A nanobody against an ECF-subfamily sigma-70 factor

The target was an RNA polymerase sigma-70 factor of the ECF subfamily from Streptomycetaceae, possibly a single domain of it: METSTTGDRIPAEAVQILEALLNSDEPVHRALLAQIPHLRVTGRCTCSCASIDFGLDRSLVPAAAPSGNPVAEATVVDADGEPVGGVLVFAYDGYLSNLEVYAWGDDQISHLPSPDRLH

The starting nanobody was: QVQLQESGGGLVQPGGSLRLSCAASGFTSDNYAMGWFRQAPGKEREFVAASAFNSPLPNYADSVKGRFTISTDNAKNTVYLQMNSLNSGDTAVYYCAAQPFRRSVLRKVDSYAYWGQGTQVTVSS

Co-folded model of the target and the binder:
């Protein structure tokens, strides 16, 4: 059984990634950080990739100012420090929408990377 | 309805340059990846370049690294492939592809749900 399903709070690993990538002085990032406690899983792909769709009750927390997408990103590295993929954070209408995890090599990234692997 | 339309192909001399464009429409969100693939006569369709949306870290096939550059214009929902230092091995039909879903490996043909009709690039002396 998945550790999370549609409607569940987002996994701790996703929280860690979002907090690491949105930890900046930019006002947009600060506003998006405040949304994290309100996020729920609204979907996952049917593939084995680690990407997650988010939802939240928009009446509970203010929108961030308009910004382009992705609102944050990082390179995923392997144990040797070599880039193997990336993570992208998306927001729509000023609200966190999804965390995309993609791969460049032959292997999918099927589990959310620890923040130590994000450069 | 997602639609991809390539343009910019043509005949070019060895060492020359071309810029391909792919206009995308019909997406309901902007979280997608765009890729360029090519197919020479008698060969399998092969990866050329891809970019995750607005990512500064595009990826290239080894055979085109340093010569080709993928870029995007978000306002026009258009991806470009700048091809420099062309040689006869670059002769092929070039296809734009998109995966508007979060899917797997960005270098694989099977990861892409939507395809353009292709544009011919011919490098001849």
């Amino acid at each position: 059984m998945e550790t999370s399903t549609t409607g569940d709070r987002i996994p701790a690993e996703a929280v860690q990634i979002l907090e690491a990538l949105l930890n900046s002085d930019e006002p947009v990032h600060r506003a998006l950080l405040a949304q994290i406690p309100h996020l729920r899983v609204t979907g996952r792909c049917t593939c084995s990739c680690a990407s997650i769709d988010f939802g939240l009750d928009r009446s509970l927390v203010p929108a961030a100012a308009p910004s382009g997408n992705p609102v944050a990103e990082a390179t995923v590295v392997d144990a040797d420090g070599e880039p193997v993929g990336g993570v992208l954070v998306f927001a729509y209408d000023g609200y966190l929408s999804n965390l995309e995890v993609y791969a460049w090599g032959d292997d999918q990234i099927s589990h959310l990377p620890s923040p130590d692997r994000l450069h | 309805q997602v639609q991809l339309q390539e343009s910019g192909g043509g005949l070019v001399q060895p060492g020359g340059s071309l810029r391909l464009s792919c206009a995308a429409s019909g997406f309901t969100s902007d979280n997608y990846a765009m890729g360029w693939f090519r197919q020479a006569p008698g060969k399998e369709r092969e990866f050329v370049a891809a970019s995750a949306f607005n990512s500064p870290l595009p990826n290239y096939a080894d055979s085109v690294k340093g010569r080709f550059t993928i870029s995007t214009d978000n306002a026009k929902n258009t991806v470009y492939l700048q091809m420099n230092s062309l040689n006869s091995g670059d002769t092929a039909v070039y296809y734009c592809a998109a995966q508007p879903f979060r899917r797997s490996v960005l270098r694989k043909v099977d990861s892409y749900a939507y395809w353009g009709q292709g544009t011919q690039v011919t490098v001849s002396s």

The site comprised target strands bearing hydrophobic residues (Leu88, Phe90, Tyr102) and acidic ones (Asp53, Glu73, Glu100), together with loops that included Cys45 to Ser51 and Trp104 to Gln108. Numbering is sequential along each chain and follows no antibody scheme. All structures, and the effects of all substitutions, came from computation and were not measured. Each variant was made from and compared with the current lead, initially the starting nanobody.

The first variant, Ser104Asn/Leu106Tyr/Arg107Gly, altered CDR3. The starting nanobody had no reliable placement on the target, so the old residues had no known partners. The change was computed to be unfavorable, and the binding mode remained unresolved.

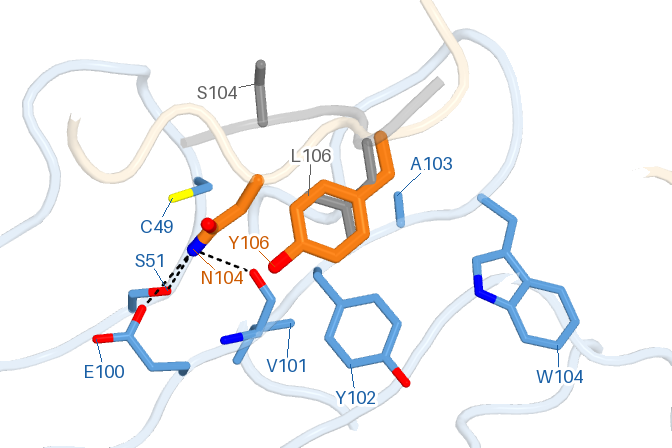
Ser104Asn and Leu106Tyr near target Glu100, Tyr102 and Trp104, with old side chains gray, new ones orange and target residues blue. Throughout, dashed lines are the polar contacts of just the one model drawn; the text counts only contacts that most of the models share.

Ala50Pro/Phe53Met/Asn54Asp changed three CDR2 residues, likewise without known partners. Predicted affinity decreased. No dependable pose emerged to explain why.

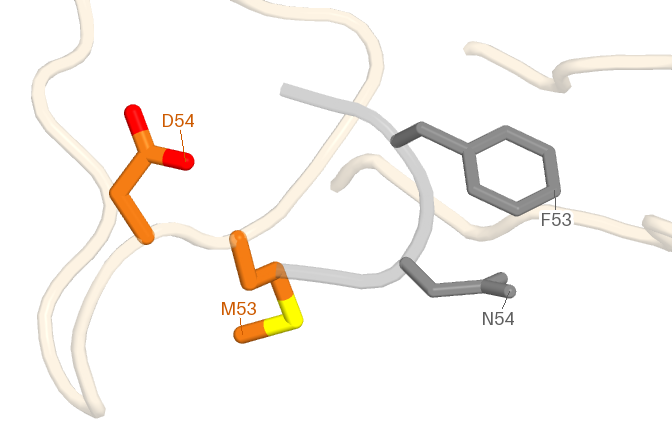
Asn54Asp and Phe53Met, with the old binder laid onto the new pose and no target residue near enough to draw.

Ser29Arg/Phe53Leu/Arg107Tyr placed one substitution in each CDR of the starting nanobody. It was expected to hurt, and the placement stayed uncertain.

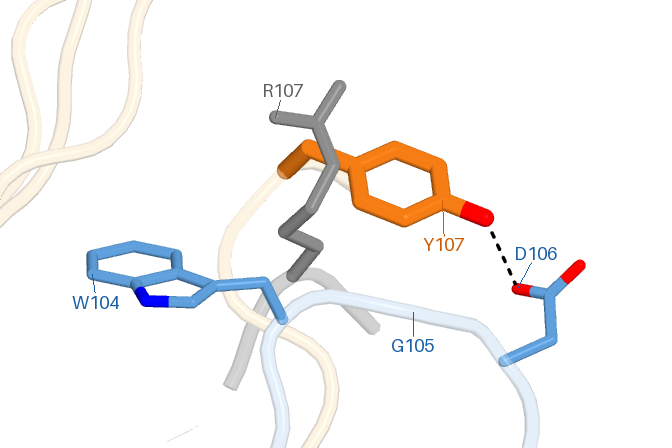
Arg107Tyr near target Trp104, Gly105 and Asp106.

Phe53Trp/Asn54Gly/Gln99Arg enlarged an aromatic ring and removed a side chain in CDR2, while adding a charge to CDR3. The combination was predicted to be deleterious, again without interpretable contacts.

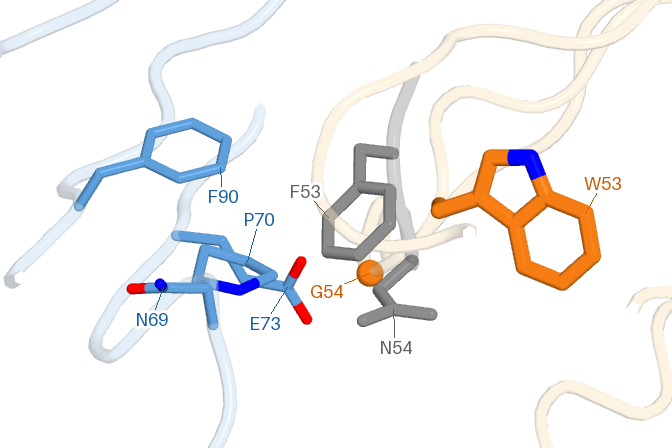
Asn54Gly and Phe53Trp near target Asn69, Pro70, Glu73 and Phe90.

Arg102Thr/Leu106Ile/Arg107Leu removed two positive charges from CDR3 and exchanged a leucine for its isomer. Predicted affinity fell, and the nanobody still lacked a settled orientation.

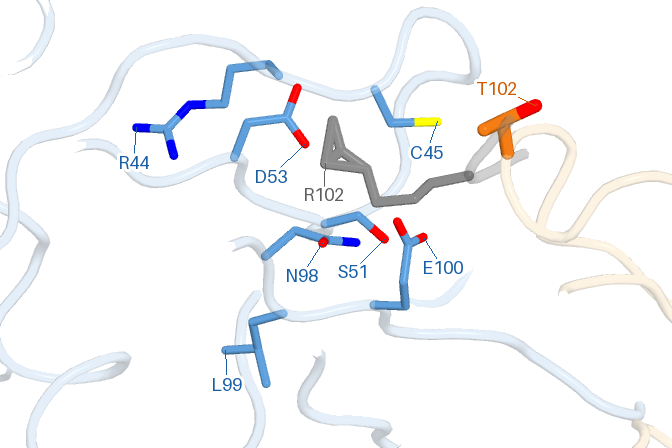
Arg102Thr near target Cys45, Ser51, Asp53 and Glu100.

Asn54Glu/Pro58Leu/Ser104Lys put an acid and a leucine into CDR2 and a base into CDR3. It was computed to be unfavorable. With neither complex well defined, no cause could be assigned, and the starting sequence remained the lead.

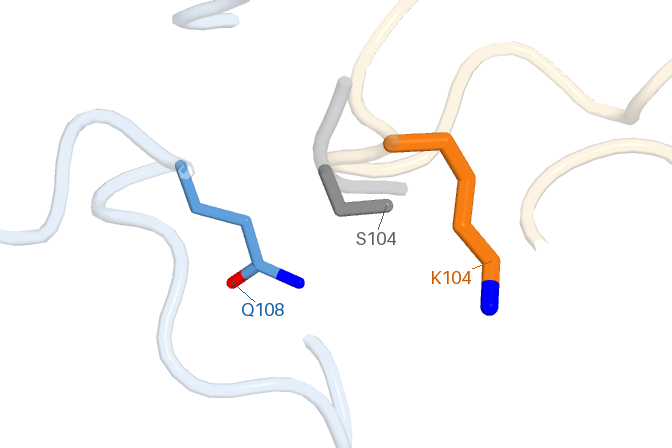
Ser104Lys near target Gln108.

Ser29Asp/Phe53Trp/Arg103Ser replaced a residue in each CDR, none with established contacts. It was predicted to be neutral and was not kept. Some contacts could nevertheless be read: binder Asp29 lay against target Tyr92, and binder Ser103 formed a backbone hydrogen bond to target Gln108. The new tryptophan found no consistent partner.

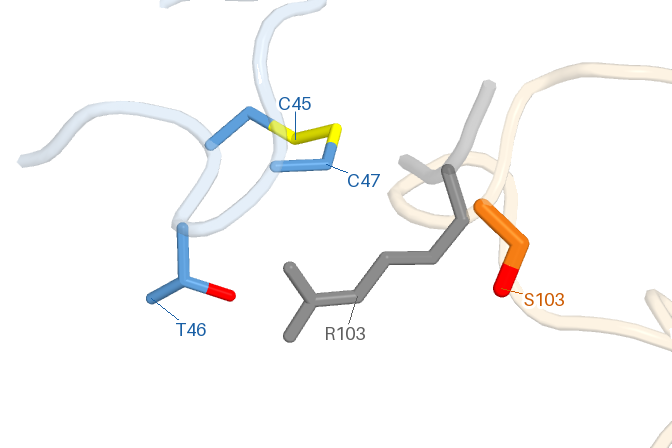
Arg103Ser near target Cys45, Thr46 and Cys47.

Arg102Ile exchanged a long, charged CDR3 side chain, still without a defined partner, for a branched hydrocarbon. Predicted affinity increased greatly, and the variant became the current lead. The isoleucine rested on target Leu88, Phe90 and Tyr102. Covering this hydrophobic patch probably gave the loop a foothold, and in this sequence the gain could be credited to one substitution.

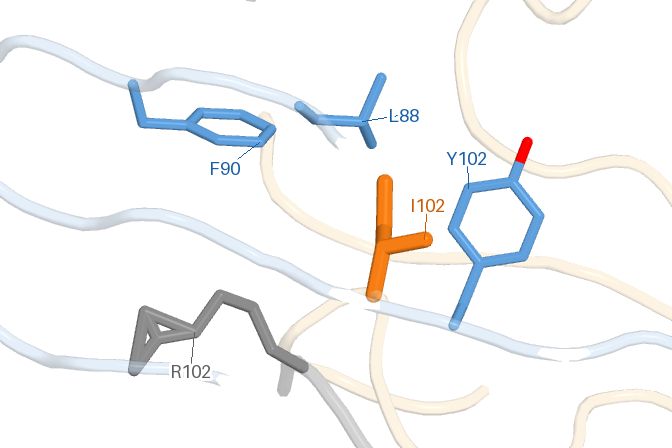
Arg102Ile with target Leu88, Phe90 and Tyr102, the old binder laid onto the new pose.

Pro56Arg/Pro58Thr/Val105Pro removed two CDR2 prolines that had no lasting contacts and replaced a CDR3 valine lying against target Asp107 and Gln108. It was computed to be strongly favorable and was carried forward. Binder Arg56 made a backbone hydrogen bond to target Glu73, Thr58 grazed target Trp104, and Pro105 met target Gly105, Asp106 and Gln108. Binder Leu57 gained packing on target Ala74 and binder Leu106 a main-chain bond with target Trp104, although Ile102 left target Leu88 and binder Ser104 lost its bond to target Ala103. Proline lacks a backbone amide hydrogen and restricts the chain, so its removal may have freed CDR2 while its introduction stiffened CDR3. The individual contributions were not separated.

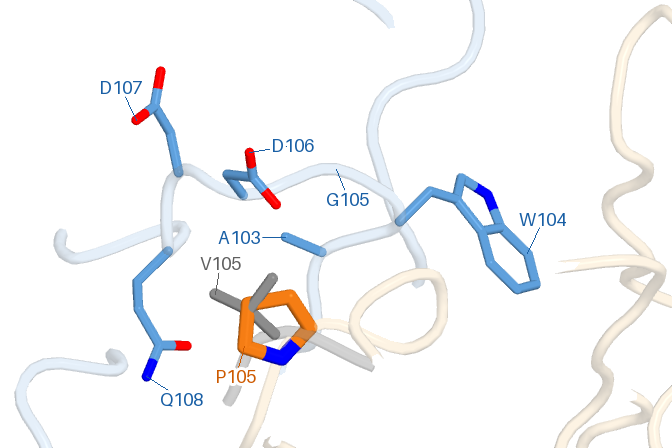
Val105Pro beside the target segment from Ala103 to Gln108.

In Ala52Pro/Ile102Arg/Ser104Gly, the old alanine had brushed target Leu88, the isoleucine had rested on target Tyr102, and the serine had grazed target Ala103 and Gln108. The combination was predicted to be beneficial and became the current lead. The restored Arg102 formed salt bridges with target Asp53 and Glu100 and lay along target Cys45, Cys49 and Ser51, which binder Arg103 vacated. Binder Pro52 covered target Leu88 and Tyr102, and Gly104 only skimmed target Gln108. Binder Phe101 also reached target Leu88, and binder Asn31 bonded to target Asn98. With other residues covering the hydrophobic patch, position 102 was apparently free to serve the acidic one. The value of its arginine thus seemed to depend on the surrounding sequence.

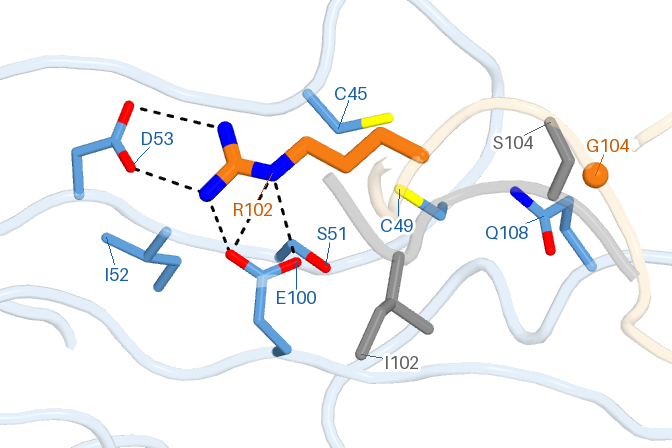
Ile102Arg and Ser104Gly with target Cys45, Cys49, Ser51, Asp53, Glu100 and Gln108, the old binder laid onto the new pose.

Asp30Trp/Leu57Met/Arg107Ile replaced an aspartate touching target Asn69, a leucine on target Glu73 and Ala74, and an arginine that lay against target Trp104 and bonded to its main chain. Predicted affinity was essentially unchanged, and the lead stood. All these contacts survived. Binder Met57 reached further, to target Thr75, Gly86, Leu88 and Tyr102, and binder Lys108 paired with target Asp106, without net benefit. The tolerance at binder position 107 probably reflected a hydrogen bond that needs no particular side chain.

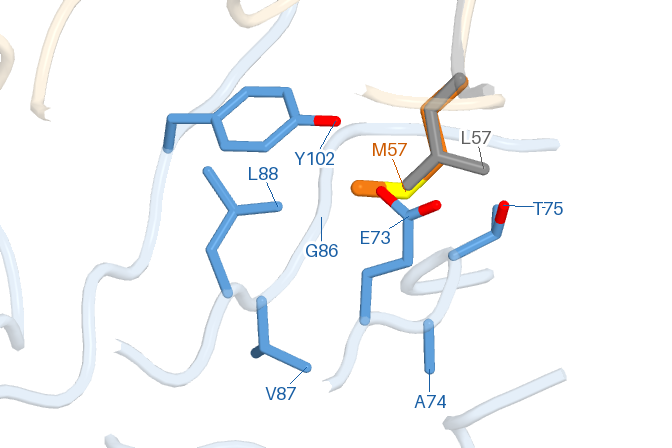
Leu57Met with target Glu73, Ala74, Thr75, Leu88 and Tyr102.

Leu57Gln/Asn59Arg/Leu106Ile changed that CDR2 leucine, an asparagine on target Trp104, and a CDR3 leucine that touched target Tyr102 and Trp104 and shared a main-chain bond with target Ala103. It was expected to hurt and was set aside. Binder Arg59 and Ile106 kept their predecessors' contacts, but Gln57 traded packing for a hydrogen bond to target Thr75. Binder Pro52 slipped off target Leu88, and Asn31 lost target Asn98 and Glu100. A polar residue at 57 may have unsettled the fit, though it was not tested alone.

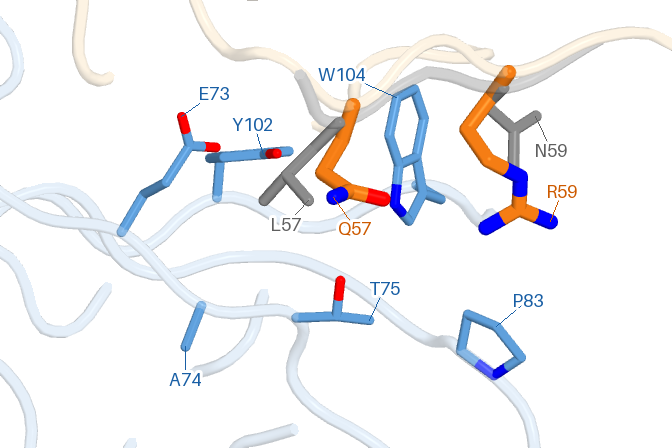
Leu57Gln and Asn59Arg with target Glu73, Ala74, Thr75 and Trp104.

Ser51Asp/Leu106Ala/Arg107Lys altered a serine that grazed target Trp104 and the two CDR3 residues bonded to the target main chain. Predicted affinity dropped sharply, so the lead was retained. Both main-chain bonds persisted, but binder Ala106 no longer reached target Tyr102, and Asp51 had no stable partner. Binder Asn31 also lost target Phe90, Asn98 and Glu100. Reduced hydrophobic contact and an added negative charge near an acidic surface were both plausible causes.

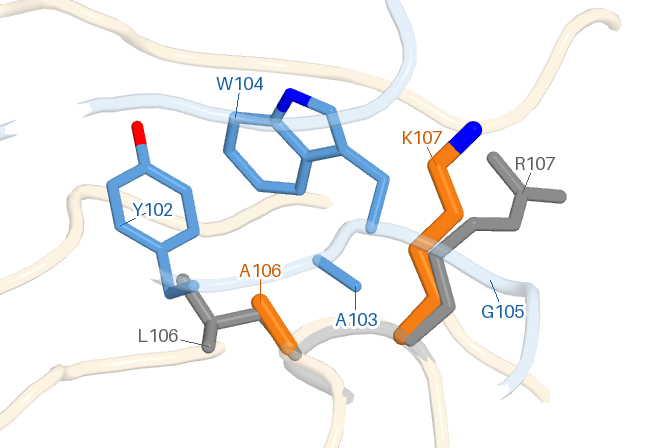
Leu106Ala and Arg107Lys with target Tyr102, Ala103, Trp104 and Gly105.

Asn31Lys/Ser55Ile/Arg102Met replaced the asparagine on target Phe90, Asn98 and Glu100, a serine hydrogen-bonded to target Glu73, and the arginine bridging target Asp53 and Glu100. It was computed to be strongly unfavorable and was dropped. Binder Lys31 gained a salt bridge to target Glu100, but Met102 merely packed against target Leu88 and Glu100. Binder Ile55 made no persistent contact, and Arg56 lost its bond to target Glu73. One new ion pair probably could not offset the polar contacts lost at two acidic sites.

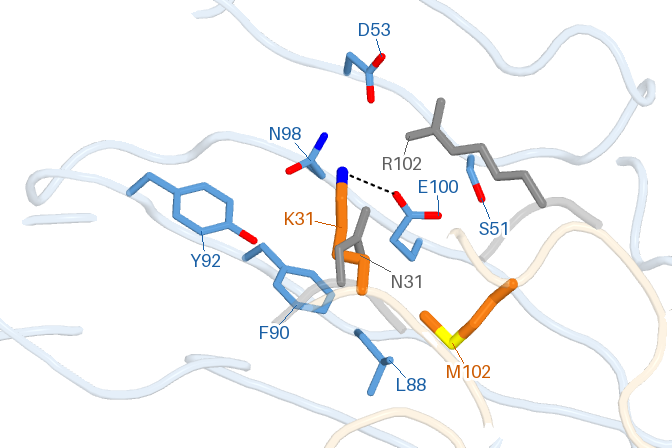
Arg102Met and Asn31Lys with target Asp53, Leu88, Phe90, Asn98 and Glu100.

Ser51Asn/Ser55Ala/Leu57Pro changed the CDR2 residues that grazed target Trp104, bonded to target Glu73, and packed on target Glu73 and Ala74, respectively. It was predicted to be deleterious and was not adopted. Binder Asn51 had no steady partner, Ala55 and Pro57 made only glancing contacts, and Pro52 left target Leu88. Losing the serine hydroxyl and the leucine's reach likely loosened CDR2.

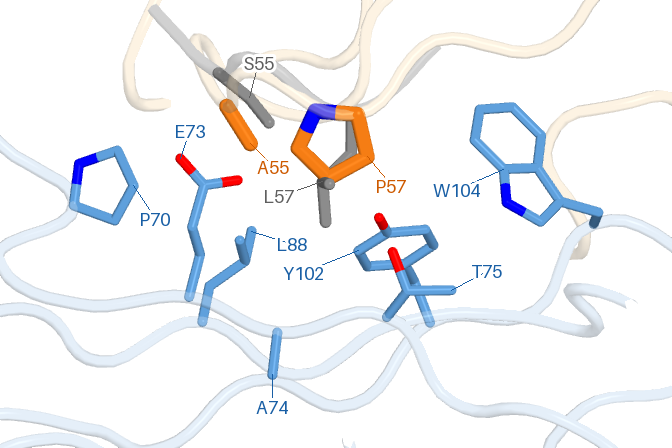
Leu57Pro and Ser55Ala with target Pro70, Glu73, Ala74 and Thr75.

Arg56Glu reversed the charge of the residue whose backbone bonded to target Glu73. The substitution was predicted to be neutral, leaving the lead in place. The backbone bond survived despite the neighboring like charges, suggesting that the side chain mattered little. Binder Asn31 lost its hydrogen bond to target Asn98 at no evident cost.

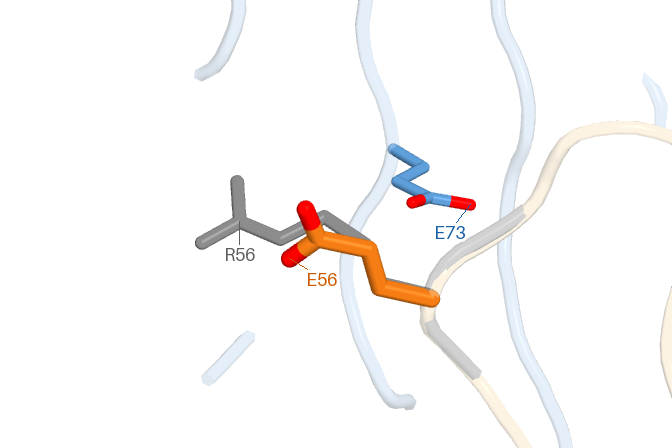
Arg56Glu beside target Glu73.

Arg56His placed an imidazole at the same backbone-bonded position. Predicted affinity barely moved, and arginine was kept. The histidine retained the backbone bond and added a hydrogen bond to target Glu73, perhaps too exposed to water to contribute much.

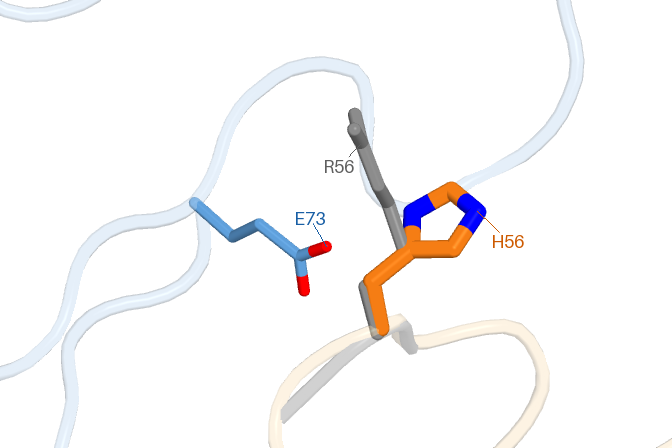
Arg56His beside target Glu73.

The best design overall carried Ala52Pro/Pro56Arg/Pro58Thr/Ser104Gly/Val105Pro, with position 102 back at its original arginine. It had a confidently modelled interface and far higher predicted affinity than the start. Its sequence was: QVQLQESGGGLVQPGGSLRLSCAASGFTSDNYAMGWFRQAPGKEREFVAASPFNSRLTNYADSVKGRFTISTDNAKNTVYLQMNSLNSGDTAVYYCAAQPFRRGPLRKVDSYAYWGQGTQVTVSS

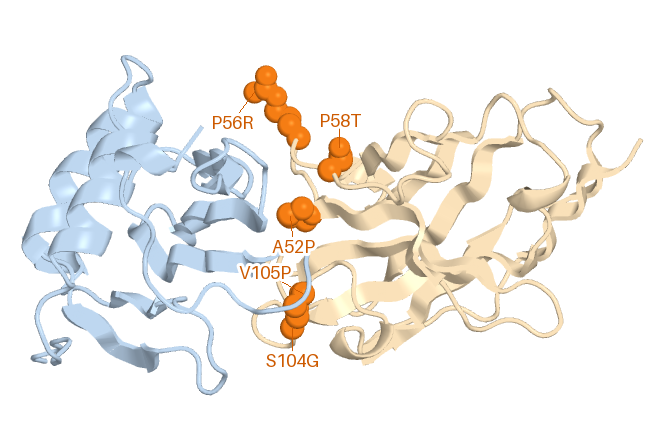
The final complex, with the target pale blue, the binder pale orange and side chains differing from the start as orange spheres.

The predictions favored nonpolar cover for target Leu88 and Tyr102, supplied by binder Pro52 and Phe101, and a bulky aliphatic residue at binder 106 against target Tyr102 and Trp104. With that cover in place, they favored arginine at binder 102 for target Asp53 and Glu100. Main-chain bonds from binder 106 and 107 to target Ala103 and Trp104 secured CDR3 next to its Pro105. Around target Glu73, the preferred CDR2 offered a serine hydroxyl at 55, a backbone hydrogen bond at 56, and leucine or methionine at 57. Binder Asn31 lay against target Phe90 and Glu100, while the side chains at binder 56 and, less certainly, 30 and 107 could vary.

The predictions argued against removing the hydroxyl at binder 55 or the established salt bridges at 102, shortening 106, and placing glutamine or proline at 57 or aspartate or asparagine at 51. Each of these warnings came from a variant with several substitutions, so none was established on its own.